Q: A phenylalanine in a loop of the MmcQ-like protein sits at the heart of this site, surrounded by side chains from a 64-residue minibinder.

The target sequence is MNLETYYEYCLSKKGASEHFPFDEDTLVFKVGGKMFALSSLLQWEKNEPSVNLKCDPERAQELRAEYDDIKPGFHMSKVHWNTIALNGSLSNTLIKELIDHSYELVFKSLTKKIQNEIIELEN

The starting binder is EEPLSAKELFILLLDFLEENDVSEELVDELFDLYGEVKGKDPEEVKKEVSAFLRKVKEVLKERQ

Here is the predicted structure of the unmutated complex.
Amino acid sequence: MNLETYYEYCLSKKGASEHFPFDEDTLVFKVGGKMFALSSLLQWEKNEPSVNLKCDPERAQELRAEYDDIKPGFHMSKVHWNTIALNGSLSNTLIKELIDHSYELVFKSLTKKIQNEIIELEN
Amino acid sequence: EEPLSAKELFILLLDFLEENDVSEELVDELFDLYGEVKGKDPEEVKKEVSAFLRKVKEVLKERQ
Repeated sequence: MNLETYYEYCLSKKGASEHFPFDEDTLVFKVGGKMFALSSLLQWEKNEPSVNLKCDPERAQELRAEYDDIKPGFHMSKVHWNTIALNGSLSNTLIKELIDHSYELVFKSLTKKIQNEIIELEN
Repeated sequence: EEPLSAKELFILLLDFLEENDVSEELVDELFDLYGEVKGKDPEEVKKEVSAFLRKVKEVLKERQ
């Protein structure tokens, strides 16, 4: 998956926004003020693109066992986050599904008030 | 195992704060601290982060 496809797909999620909270390198997508995707633009430049995505702990273990390109979260909770290599064998369909999964987990962790505000947004 | 950079450490801290639903004010304090300590000696960064974490843990302990 290339950077443009990754960027556009994350922003397509309802209520999603892009942020650079630490520096110009660290691209973060948030929903309701919480991170659901994090990547390093420098790693994209080096042709070693990866993304950190939140994942259900049981599913995360299953995914890591099935795919070499899916590892425990790098510099994030290893229980709740995977690191996904985007320059390997993973299909764009699977990567988009994992982005969706992360978005939904983070969305569900928001207060009902914030969830309803996001639901009410115009596309 | 390589020591964490200030950025890597603060990414972990942000994840921790978000998992615990801390106030926006504490998140703002995290980023104020990051701006203050980035580029400093790793031992000084560790001291500042440890103090901040102690504060956060006390706030979490007082929750119902």

How do they meet?

A: That residue is target F22, and binder K7, F10, I11 and L14 on helix 1 gather around it with F31 and Y34 on helix 2. Farther along, binder D15, E18 and D21 make polar contacts. All structures here are computed, and every effect on binding is an estimate that no experiment has checked.

Q: The first round makes the binder swaps F10W and D21N. What happens?

A: F10 rests against target F22, and D21, in the loop after helix 1, forms a salt bridge with target K34. The pair is predicted to be damaging, with no reliable binding pose. A larger ring may crowd F22, or the neutral amide may miss the lysine's pull.

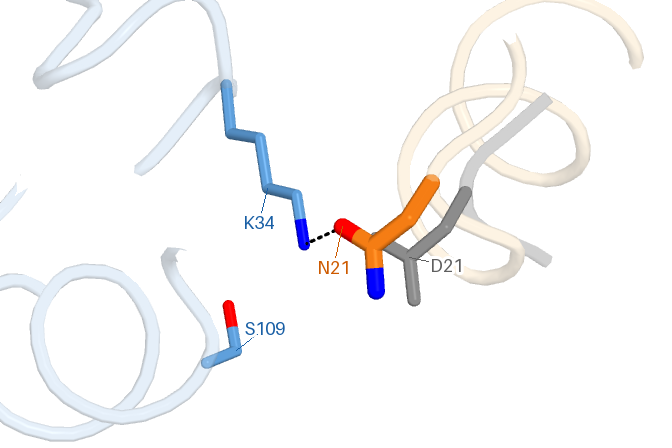
D21N is shown near target K34 and S109, with the old side chain gray, the new one orange and target residues blue. Dashes in these pictures mark polar contacts in a single prediction; the discussion ignores those that don't recur across predictions.

Q: What about E18W alone?

A: Binder E18 lies against target K34 and M35 and hydrogen-bonds to the M35 backbone. Predicted affinity falls, and the binder's placement becomes uncertain. Tryptophan probably cannot replace the carboxylate as a hydrogen-bond acceptor.

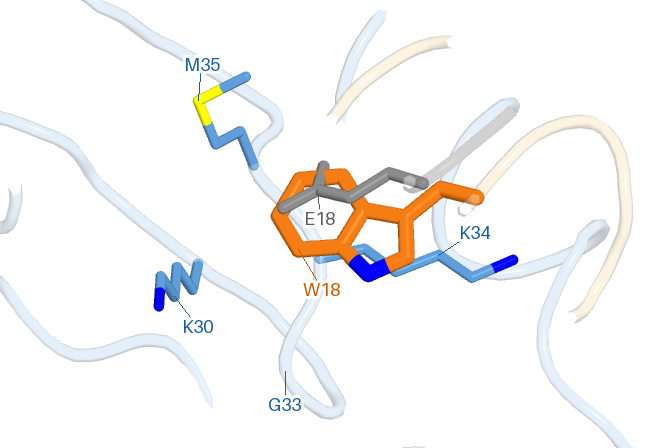
E18W is shown with target K30, G33, K34 and M35.

Q: And L14Y, D15K and F31S together?

A: L14 touches target F22 and M35, and F31 touches target P21 and F22. D15 sits against target M76 and W81, hydrogen-bonding to W81 and the S77 backbone. This variant comes out behind in the prediction, without a dependable pose. Lysine cannot accept those bonds, serine removes nonpolar surface and tyrosine adds bulk, so any could be responsible.

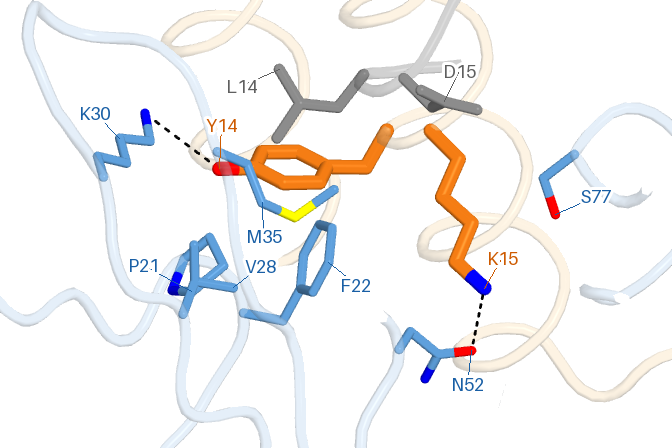
L14Y and D15K appear among target residues including F22, M35 and S77.

Q: What does E18A do?

A: It trims away the glutamate that meets target K34 and M35. The modelled interaction gets weaker, and no trustworthy pose emerges. Since both small and large replacements lose, the glutamate's own chemistry probably matters.

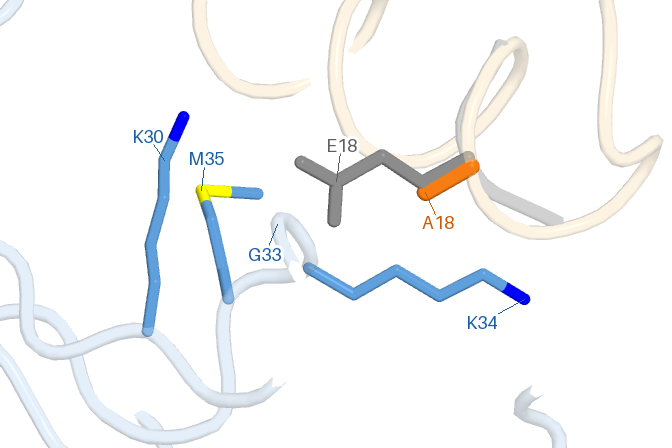
E18A is laid onto the earlier design's pose beside target K30, G33, K34 and M35.

Q: How about E8H, V22A, E25K and D28K?

A: Only E8 has a steady partner, target H75, which it touches and hydrogen-bonds to. V22 is in a binder loop, and E25 and D28 are on helix 2. Predicted affinity rises, and this becomes the parent sequence for further swaps. H8 keeps the same contacts, so they don't explain the gain. The binder's reduced negative charge may contribute.

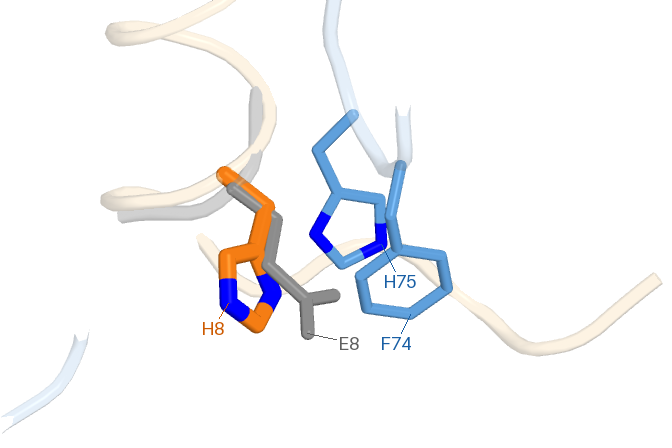
E8H is shown next to target F74 and H75.

Q: From that parent, what comes of H8L, E19L, F31W and Y34V?

A: H8 meets target H75, while binder E19 now forms a salt bridge with target K54 and touches H80. F31 and Y34 flank target F22, with F31 also reaching P21. Predicted affinity is lower, and the pose is unresolved. Reshaping both aromatics may spoil the fit around F22, though no swap is isolated.

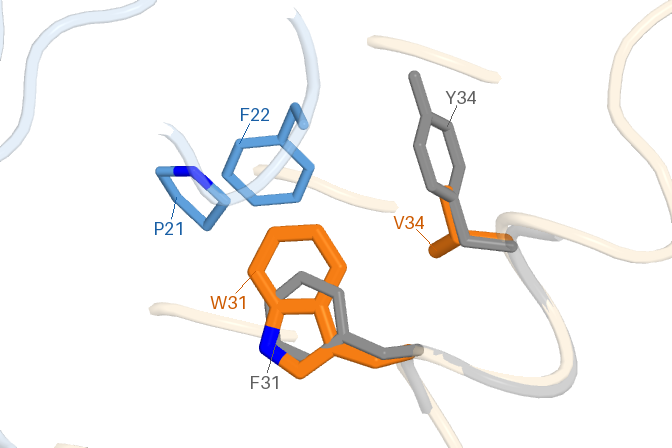
F31W and Y34V are laid onto the earlier design's pose by target P21 and F22.

Q: And H8E, E19A, V27I and G39D?

A: H8 contacts target H75, and E19 contacts target K54 and H80. V27 on helix 2 and loop residue G39 have no steady partner. The set is predicted to be tolerated, scarcely differing from the parent sequence, which stays. E8 hydrogen-bonds to H75 as histidine does, while A19 loses its contacts, suggesting that the K54 bridge is dispensable.

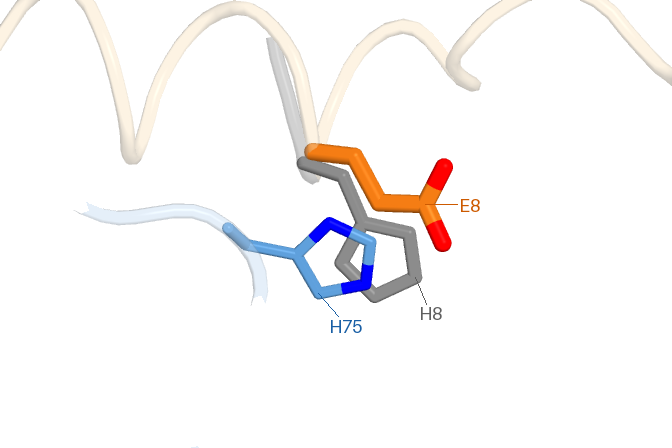
H8E is shown beside target H75.

Q: What if E19A comes with E1Q and E62A?

A: E19 again starts against target K54 and H80, whereas E1 at the binder's tip and E62 on helix 3 have no lasting contact. The variant comes out ahead in the prediction, and all three swaps carry forward. None of the new residues steadily engages the target, and binder K7 stops packing against target D23 but keeps the salt bridge. Shedding negative charge may help, but the contacts offer no explanation.

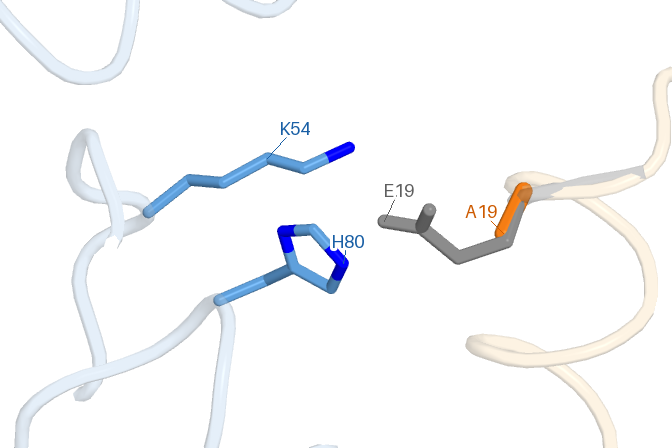
E19A is shown with target K54 and H80.

Q: How do K7N and I11W fare?

A: K7 pairs with target D23 and D25, hydrogen-bonds to T26 and touches F22. I11 nestles among target F22, L38 and M76. Predicted affinity falls sharply, leaving no credible pose. Asparagine lacks lysine's charge and reach, and tryptophan may overfill the nonpolar patch.

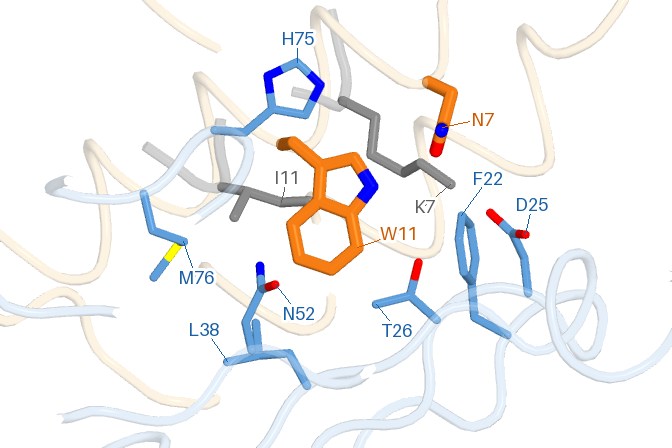
I11W and K7N appear among target residues including F22, D25, T26, L38 and M76.

Q: What about I11F with E18M?

A: I11 occupies that same patch, and E18 holds the backbone of target M35 and contacts K34. The modelled interaction gets much weaker, and the binder cannot be placed with confidence. A rigid ring may fit poorly where isoleucine sits, but losing the glutamate is already costly on its own.

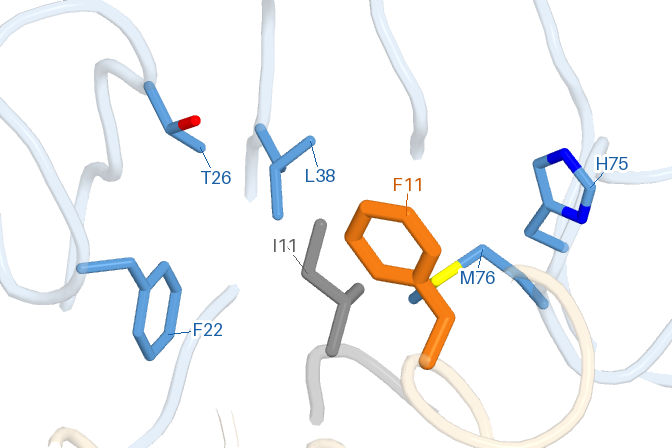
I11F is shown with target F22, T26, L38, H75 and M76.

Q: And I11K with D21A?

A: I11 contacts target F22, L38 and M76, and D21 pairs with target K34. These swaps are predicted to be severely damaging, again without a reliable pose. Burying a charge and removing a salt bridge could both hurt. I11 looks sensitive, although each of these rounds also changes another contact.

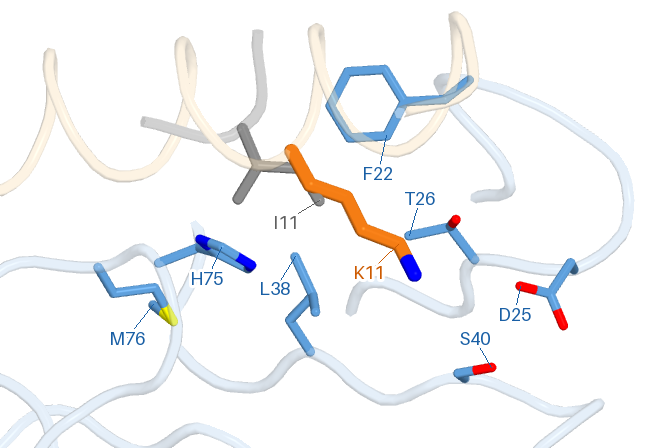
I11K appears among target residues including F22, D25, L38 and M76.

Q: What does L12S do?

A: L12, on helix 1, leans on target M76. The swap is predicted to be advantageous and joins the parent sequence. S12 hydrogen-bonds to the backbone of target H75, and the two backbones also bond directly. The smaller residue probably lets the helix approach this loop more closely.

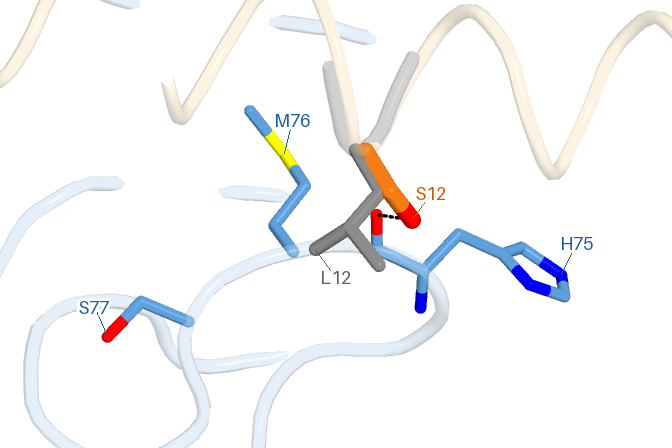
L12S is shown beside target H75, M76 and S77.

Q: What follows from E18Q, D21S and Y34L?

A: E18 engages target K34 and M35, D21 pairs with K34, and binder Y34 touches target F22. Predicted affinity is far lower. Q18 keeps its packing and the M35 hydrogen bond, but its backbone bond to K34 disappears. S21 only grazes target K34 and S109, L34 still meets F22, and binder D15 loses its packing against target W81. Removing both acids near K34 is a plausible cause, though the lost aromatic ring may matter too.

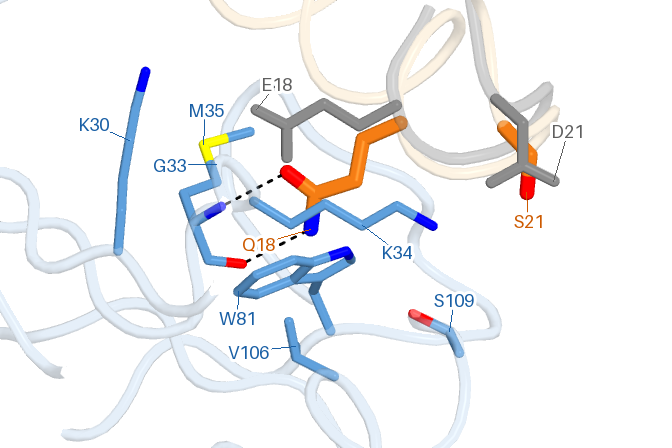
E18Q and D21S appear with target residues including K34, M35, W81 and S109.

Q: How about H8E, S12L, D41S and L53M?

A: H8 rests on target H75 and S12 bonds to its backbone. Binder D41, in a loop, and L53, on helix 3, lack steady contacts. This variant comes out far behind in the prediction. E8 hydrogen-bonds to H75, and L12 touches H75 and M76 but loses the backbone bonds. Undoing L12S is the likeliest reason, given its effect alone, though the others may add to it.

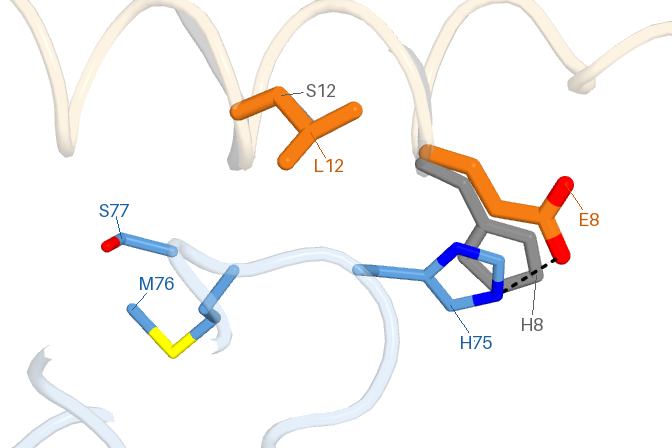
S12L and H8E are shown with target H75, M76 and S77.

Q: And P3V?

A: P3 precedes helix 1 and has no regular contact with the target. Predicted affinity is essentially unchanged, so the parent sequence keeps proline. Valine finds no partner either, which probably explains the indifference.

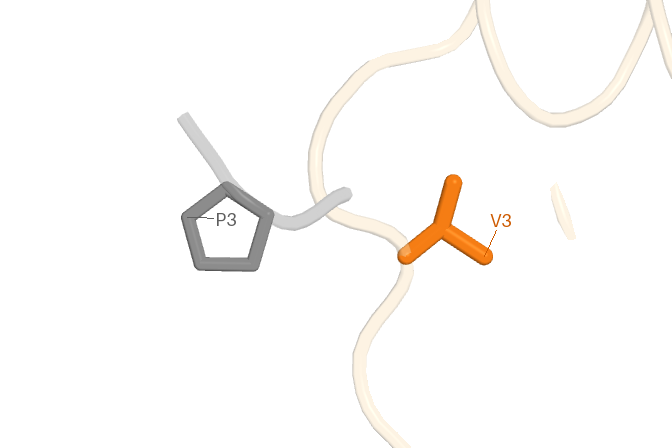
P3V is shown with the old binder laid onto the new pose and no target residue close enough to draw.

Q: What happens with E48R and V49A?

A: Both sit on binder helix 3, without steady target contacts. The modelled interaction gets stronger, and both swaps are kept. Neither new residue gains a partner, and S12 loses its side-chain bond to target H75 while retaining the backbone one. The contacts don't account for the gain, which might reflect overall charge or helix packing.

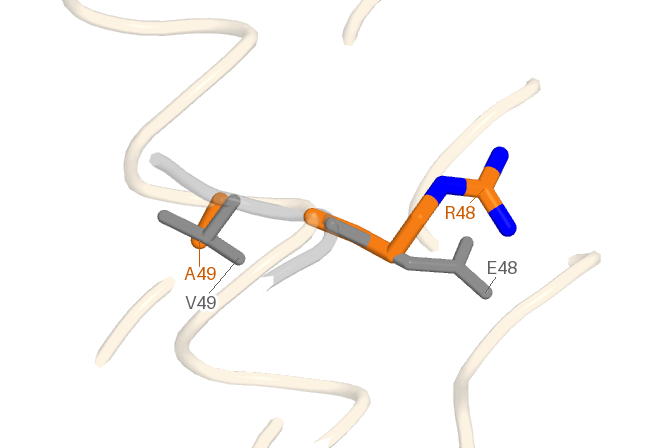
E48R and V49A are shown with no target residue near enough to draw.

Q: What does V27I do alone?

A: V27, on helix 2, has no consistent target contact. The swap is predicted to be tolerated, with no clear gain, and is not carried forward. Isoleucine makes no steady contact either, so the extra carbon probably matters little.

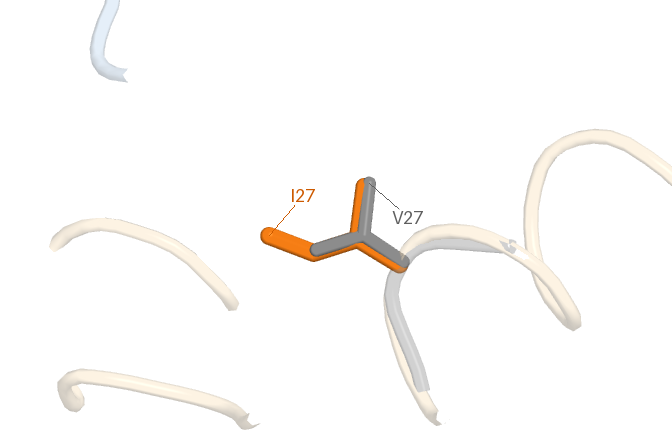
V27I is shown with no target residue within drawing range.

Q: Which design is best overall?

A: The one carrying E1Q, E8H, L12S, E19A, V22A, E25K, D28K, E48R, V49A and E62A. Its predicted affinity is far higher than the starting binder's, and its interface is modelled with confidence.

Its sequence is QEPLSAKHLFISLLDFLEANDASEKLVKELFDLYGEVKGKDPEEVKKRASAFLRKVKEVLKARQ

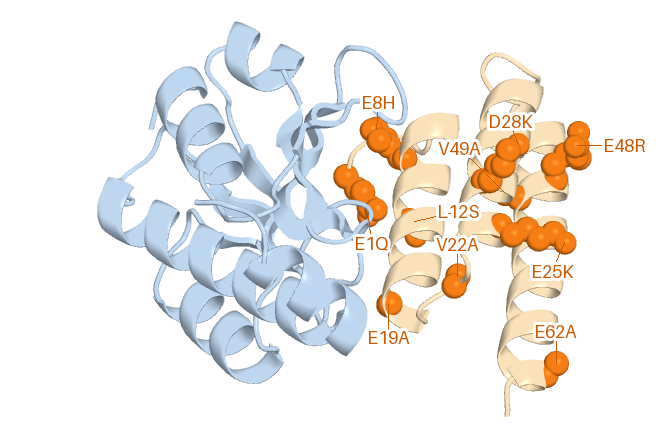
The whole final complex is shown with the target pale blue, the binder pale orange and side chains that differ from the start as orange spheres.

Q: So what does this target want from a binder?

A: The predictions favor a nonpolar cradle for target F22, built from binder F10, I11, L14, F31 and Y34, with I11 also reaching target L38 and M76. Around it they favor polar partners: a long cation at binder position 7 for target D23 and D25, and acids at 15, 18 and 21 for target W81 and S77, M35, and K34 respectively. Beside target H75, serine is preferred to leucine at binder position 12, while histidine or glutamate can make contact from position 8. Fewer acids outside these anchors accompany several predicted gains, for uncertain reasons.

The predictions argue against replacing E18 or restoring L12, the lessons backed by single swaps. Combined swaps also suggest avoiding bulk or charge at position 11, reshaping the aromatics around F22, and giving up the charges at 7, 15 and 21.